A methionine in a loop just beyond a short strand sits at the centre of the site on our target, the bacterial YcgL domain-containing protein GY26_19525. The starting design, a 72-residue minibinder, meets it with two helices. Every structure and outcome here is a model's prediction, and none is a laboratory measurement.

Target sequence: MSAGEQRLLCEVVKSPRLDEMYLYLDKARGMAAVPQALRERFGRPIPVMTLLLRAERPLARVDVHQVMAAIRAQGFYLQMPPAKEGYLLDLFTPRDTDDTPHA

Starting design: SPAVDAAIESIFEKWEAMVRAIRRIRRRGRRRGGLSDEDRRQIRALQAAFRRSYRRFNRFLRRPAELAAASQ

The two are predicted to dock like this:
Amino acid sequence: MSAGEQRLLCEVVKSPRLDEMYLYLDKARGMAAVPQALRERFGRPIPVMTLLLRAERPLARVDVHQVMAAIRAQGFYLQMPPAKEGYLLDLFTPRDTDDTPHA
Amino acid sequence: SPAVDAAIESIFEKWEAMVRAIRRIRRRGRRRGGLSDEDRRQIRALQAAFRRSYRRFNRFLRRPAELAAASQ
């Protein structure tokens, strides 16, 4: 296997509308690879970082193998709120100071 | 493609439905002074169901590449 097949240059962008939602893009293709239906839901992308993805370097929030496979297949991977177990519960826990006693 | 567009609409609708349901449970918990064990189980079940749909969605998006690779 060539070294190029083991690496993918990736651009990570964040949704301005949807908290904790990201797209991992093929750097060369960018948002052009993203279906219009998804672009409309995602909104104007906010750049986060450029990554050189490699199978031996795990990502903190998502399976790097799934991300690389998706980018090879269609040029993007949509990360909806973290897929790893346990994390989603914290996103929905209310703040203590936000509660108001009910009549 | 139409199939991809439909899958995108479906996964967002499921995500939104999960969020609405969890917000209702949290609102009920605030009225009662906190979340019950049943409330916590309901939240975990909603999250698990969404996670299953999300895995299927990602698997669906990969299928054309798997078929294309196999045909080479």

That methionine is the target's M80, surrounded by binder residues I11, F12, W15, F50 and Y54. On one side, the target's R41 forms salt bridges with binder E9 and E16. On the other, the target presents E85, L88, L89 and F92. Mutations always refer to the binder, and each candidate is built on, and compared with, the best design so far.

Q47->A/L61->T is expected to enhance affinity. In the second helix, Q47 lies against target L88 and L89, whereas the smaller alanine meets A83. Position 61 trades target F76 for Q74, a plausible partner for a polar threonine. Binder R40 also gains a salt bridge to target E85. Either mutation could be responsible, and both are carried forward.

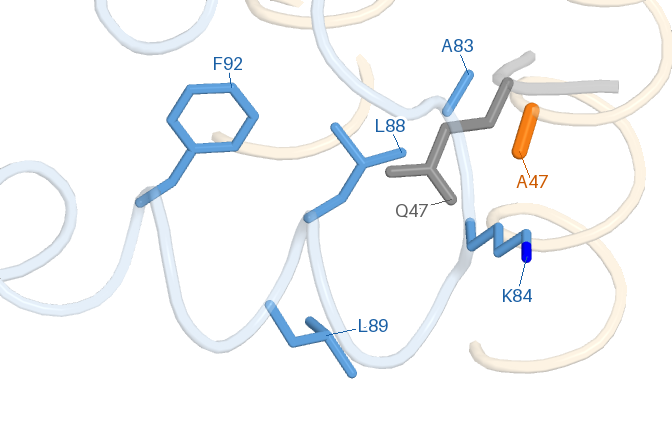
Q47->A, with the old side chain gray, the new one orange, and target residues A83, L88 and L89 blue. These views use one predicted model apiece and draw its polar contacts as dashes; some don't hold up in repeat predictions, and the text doesn't count them.

R40->K/N58->Y ranks far lower. Lysine keeps the positive charge but only grazes target E85, losing arginine's salt bridge. Tyrosine reaches target Q66 and Y77, where asparagine made little contact. The lost charge pair may matter, though so may the added bulk.

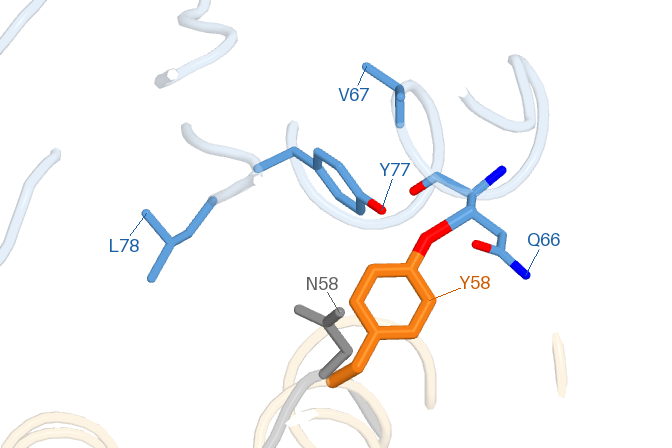
N58->Y beside target Q66, Y77 and L78.

Y54->G/R62->N is expected to reduce affinity sharply, and the model cannot place the binder reliably. Y54 had hydrogen-bonded to target Y77 and the backbone of L78 and M80, while R62 rested on A69. Glycine removes that side chain's whole network and tends to destabilize helices.

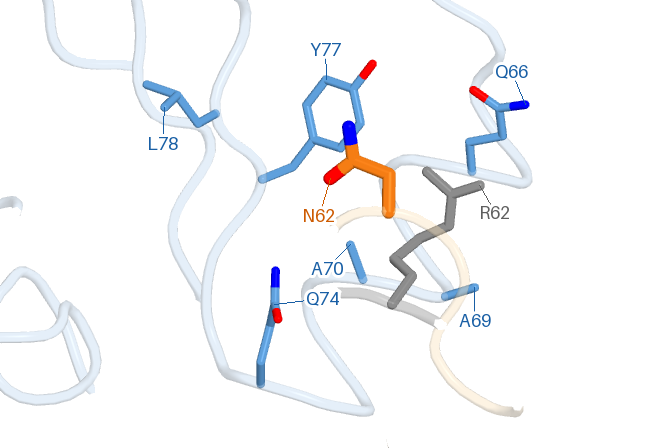
R62->N near target A69, A70 and Q74.

I43->N/N58->I also ranks much lower, with no dependable pose. It puts a polar group where isoleucine lay against target E85, and a branched hydrocarbon near Y77 and L78. Either mismatch could be costly.

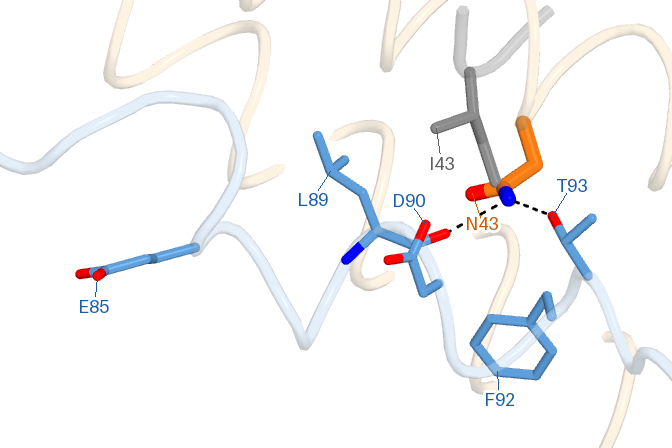
I43->N near target E85 and L89.

With I8->M/R62->N, predicted affinity falls steeply and the binding position is uncertain. I8, in the first helix, had fitted against target P35, A37 and L38, which a flexible methionine may fill less neatly. Shortening R62, the contact to target A69, is a recurring suspect but is not tested alone.

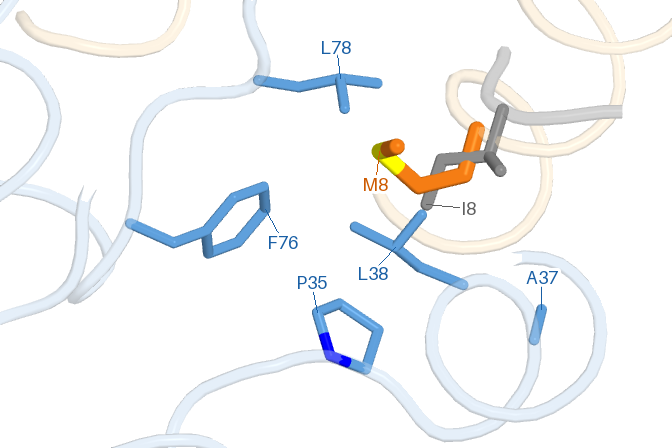
I8->M beside target P35, A37 and L38.

R26->W/I43->Y ranks far lower and yields no trustworthy arrangement. Large aromatics replace the residues touching target L89 and E85, respectively. Crowding is possible, but there are no reliable new contacts to confirm it.

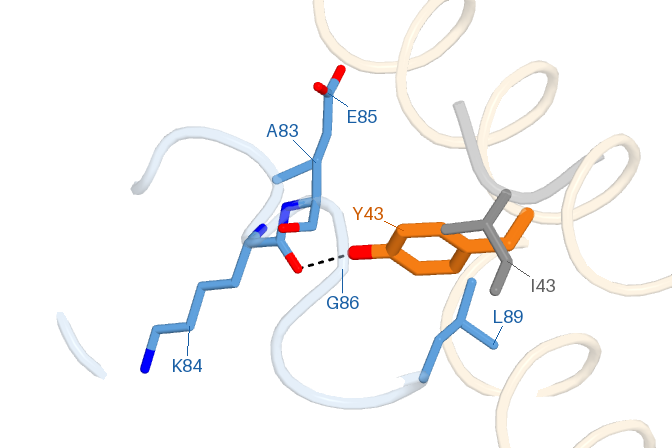
I43->Y near target K84, E85 and L89.

I22->V/R30->K is expected to enhance affinity. The shorter valine keeps target L88 and adds F92, while K30 merely brushes D98 from a position that had no stable partner. Binder W15 and M18 gain target A83, and V19 gains L91, although R26 leaves L89. The first helix seems to settle more closely against this hydrophobic stretch. Both mutations are kept.

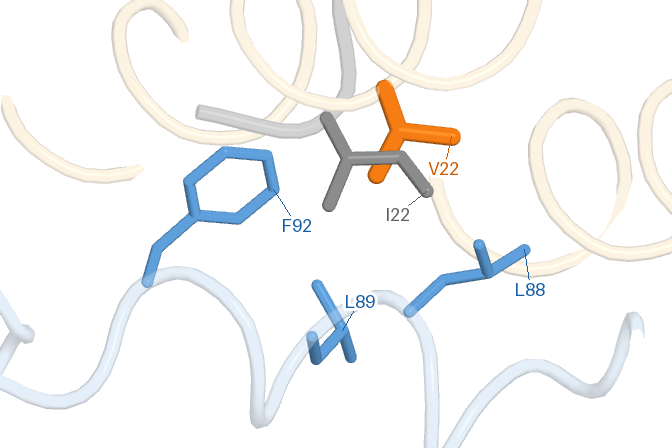
I22->V with target L88, L89 and F92.

E9->R/R26->Q leaves the ranking about the same. Reversing the charge at position 9 removes its salt bridge to target R41. Glutamine at 26 still touches target F92, adds L89, and moves its hydrogen bond from the backbone of F92 to that of L89. The salt bridge may be dispensable, or the effects may cancel. Neither mutation is adopted.

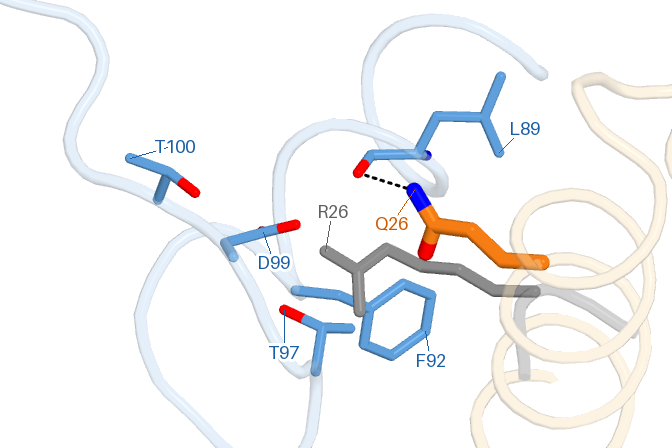
R26->Q beside target L89 and F92.

For I8->V/I43->F, the expected loss of affinity is large. Valine no longer reaches target P35, and phenylalanine exchanges L89 for K84 and L88 while keeping E85. Despite some gains elsewhere, binder F12 loses target L78, and W15 loses A83 and Y87. These size changes appear to disturb the central aromatics.

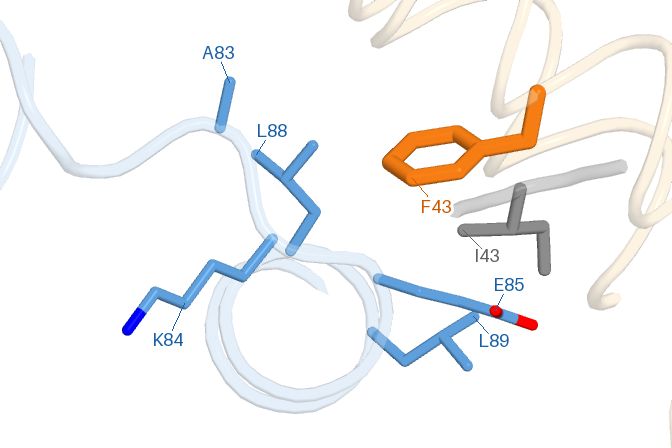
I43->F among target K84, E85, L88 and L89.

R23->S/P64->Y ranks higher. Serine touches target F92 just as arginine did, and neither residue at 64 has a lasting target contact. Nearby, however, binder T61 gains a hydrogen bond to target Q74, A65 meets that same residue, and Y54 recovers its hydrogen bond to Y77. Removing a proline may let the end of the second helix sit better. The pair joins the best design so far.

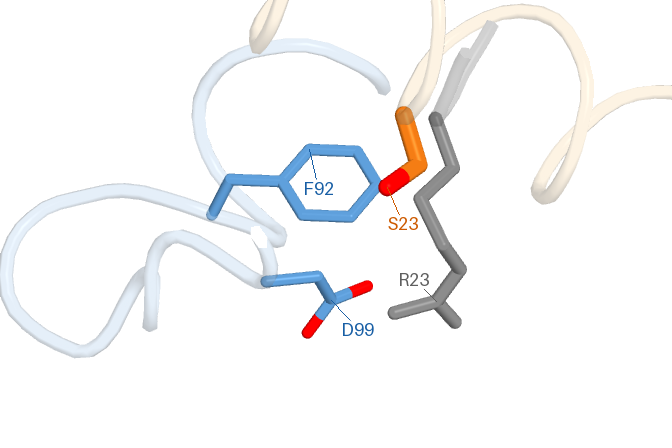
R23->S with target F92 and D99.

R31->L/I43->N is expected to reduce affinity greatly. Position 31 stays clear of the target before and after. N43 retains target L89 but loses E85, while binder W15 and V22 both lose L88, and W15 also loses Y87. This suggests that isoleucine helps seat the binder here, although an indirect effect of L31 remains possible.

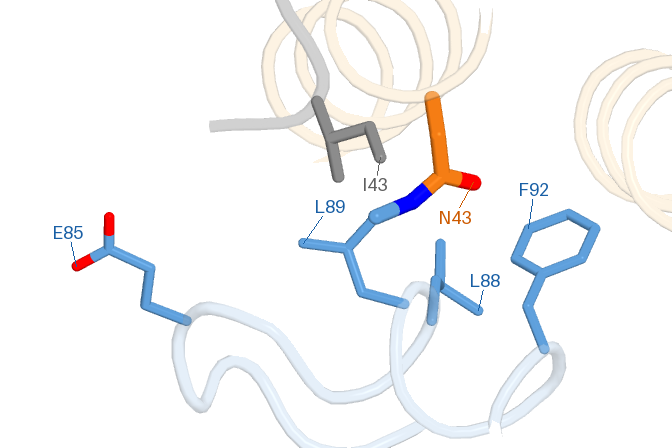
I43->N with target E85, L88 and L89.

F12->Q/F57->W drops far down the ranking, leaving the pose unresolved. F12 had occupied a largely hydrophobic pocket formed by target M21, L38, R41, L78 and M80, where a polar amide is probably a poor substitute. Tryptophan also enlarges the side chain resting on target L78.

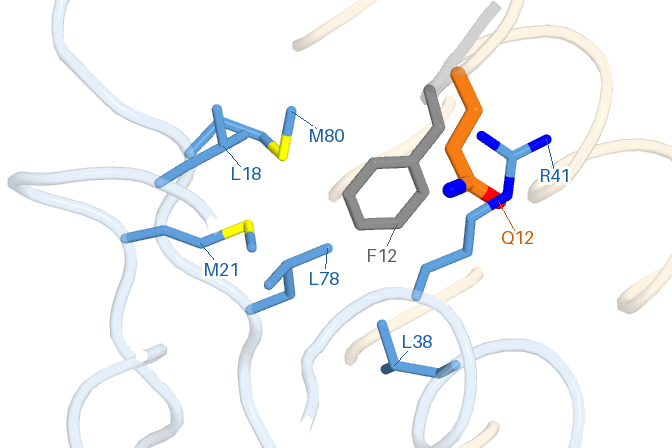
F12->Q laid onto the earlier design's pose, among target M21, L38, R41, L78 and M80.

F12->M/A47->W brings a large expected reduction in affinity, again without a reliable pose. Methionine is hydrophobic but lacks the flat ring that filled the pocket. Tryptophan, meanwhile, needs much more room than alanine used beside target A83. The two effects cannot be separated.

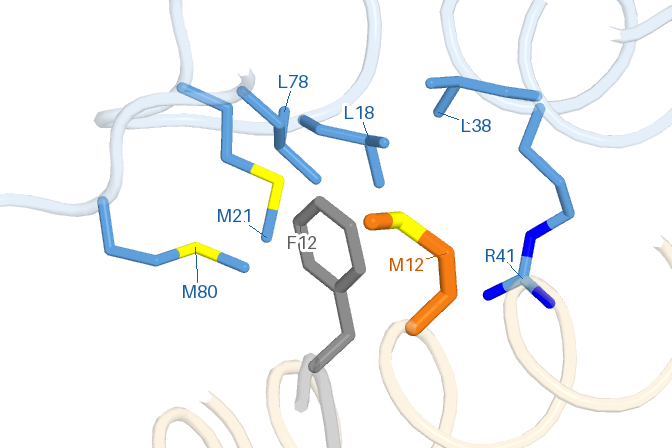
F12->M among target M21, L38, L78 and M80.

V22->G/Y54->L ranks much lower. Glycine loses target L88 and hardly reaches F92. Leucine still contacts target M80 but cannot make tyrosine's hydrogen bonds to Y77 and the neighbouring backbone. Binder W15 also loses target A83, Y87 and L88, so the disruption seems to spread.

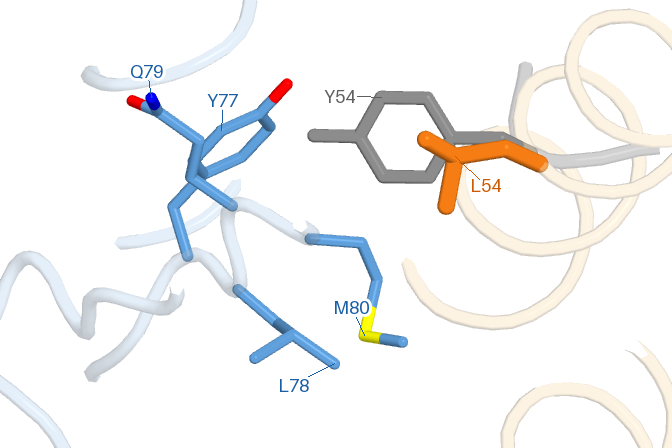
Y54->L beside target Y77, L78 and M80.

I43->A/A47->L is expected to reduce affinity substantially. A43 touches target L88 in place of E85 and L89, while L47 leaves A83 and only skims K84, E85 and L88. Binder W15 again loses target A83, Y87 and L88. Moving bulk one turn along the helix apparently spoils the fit.

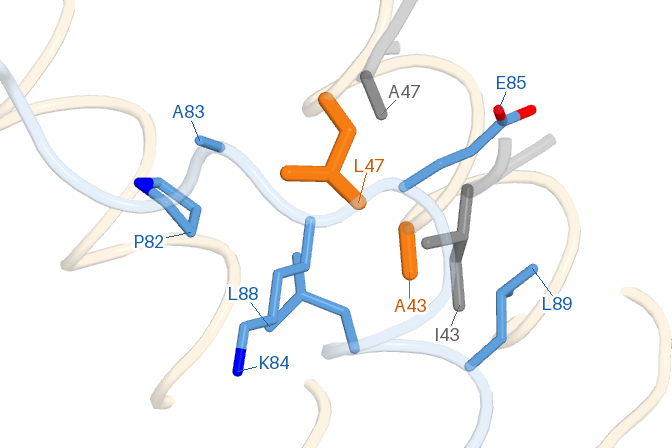
A47->L/I43->A near target A83, K84, E85, L88 and L89.

F12->Q/E66->Y ranks far lower, and no convincing pose emerges. E66 had touched target A73 at the edge of the site. Since glutamine at 12 now fares badly with two different partners, losing the ring from the pocket is the likelier cause.

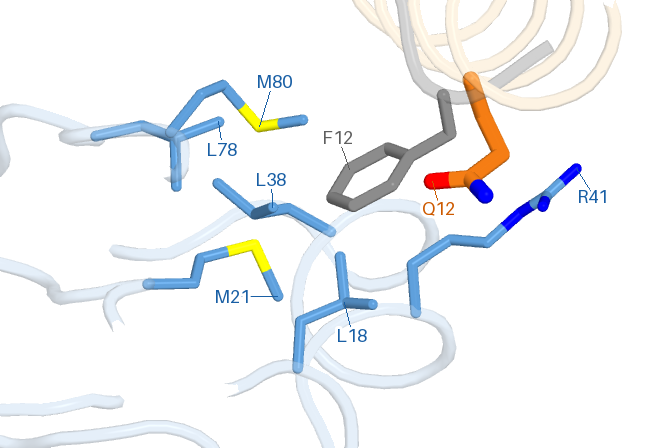
F12->Q laid onto the earlier design's pose, with target L18, M21, L38, L78 and M80.

E13->A/A65->Q is expected to reduce affinity. E13 gives up only a faint contact with target R41. Glutamine at 65 keeps target Q74 but loses A73, and binder T61 loses its hydrogen bond to Q74. A small side chain may allow a closer approach here.

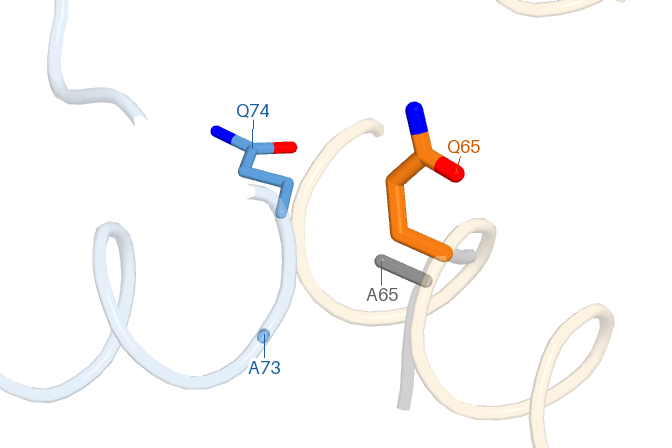
A65->Q beside target A73 and Q74.

I8->M/Y54->F ranks lower. Methionine exchanges target A37 for F76, keeping P35 and L38. Phenylalanine lies against target L78 and M80 but, lacking a hydroxyl, drops tyrosine's hydrogen bonds, and binder N58 also loses target Y77. The decline is milder than with glycine or leucine at 54, hinting that the ring itself helps, though the accompanying mutations differ.

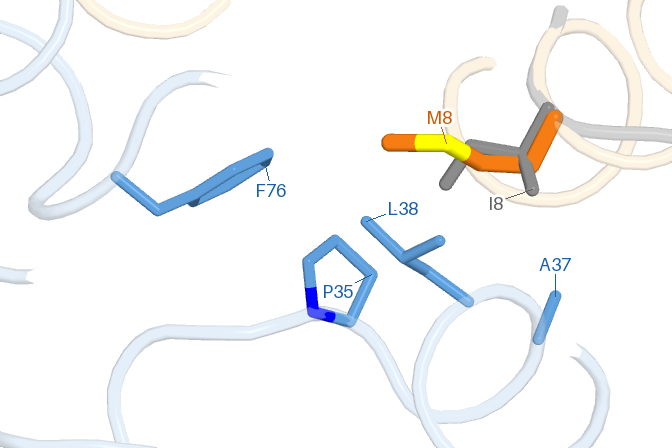
I8->M with target P35, A37, L38 and F76.

The best design overall carries I22->V/R23->S/R30->K/Q47->A/L61->T/P64->Y. It ranks far higher than the start, and its interface is predicted with confidence.

Final design: SPAVDAAIESIFEKWEAMVRAVSRIRRRGKRRGGLSDEDRRQIRALAAAFRRSYRRFNRFTRRYAELAAASQ

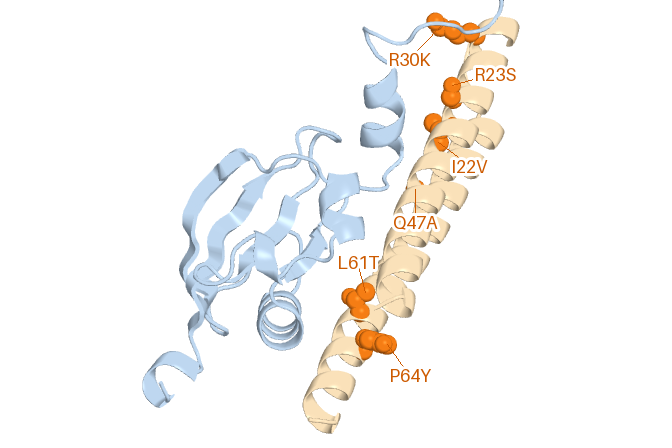
The final complex, with the target pale blue, the binder pale orange, and side chains that differ from the start as orange spheres.

For this target, the predictions favor an aromatic core around its M80. Binder F12 fills the hydrophobic pocket, W15 spans the target's loop from M80 to A83 and reaches Y87 and L88, and Y54 combines a ring with hydrogen bonds to target Y77 and the backbone of L78 and M80. Medium-sized branched side chains suit the flanks: binder I8 against target P35, A37 and L38, V22 against L88 and F92, and I43 against E85 and L89.

They also favor alanines at binder positions 47 and 65, a threonine at 61 that can hydrogen-bond to target Q74, and arginines at 40, pairing with target E85, and at 62, beside A69. The changes to avoid are removing the ring at 12, removing the hydroxyl at 54, replacing I43, adding bulk at 47, and perhaps keeping proline at 64. Because all mutations come in pairs, each of these preferences is an inference, firmest where different pairings agree.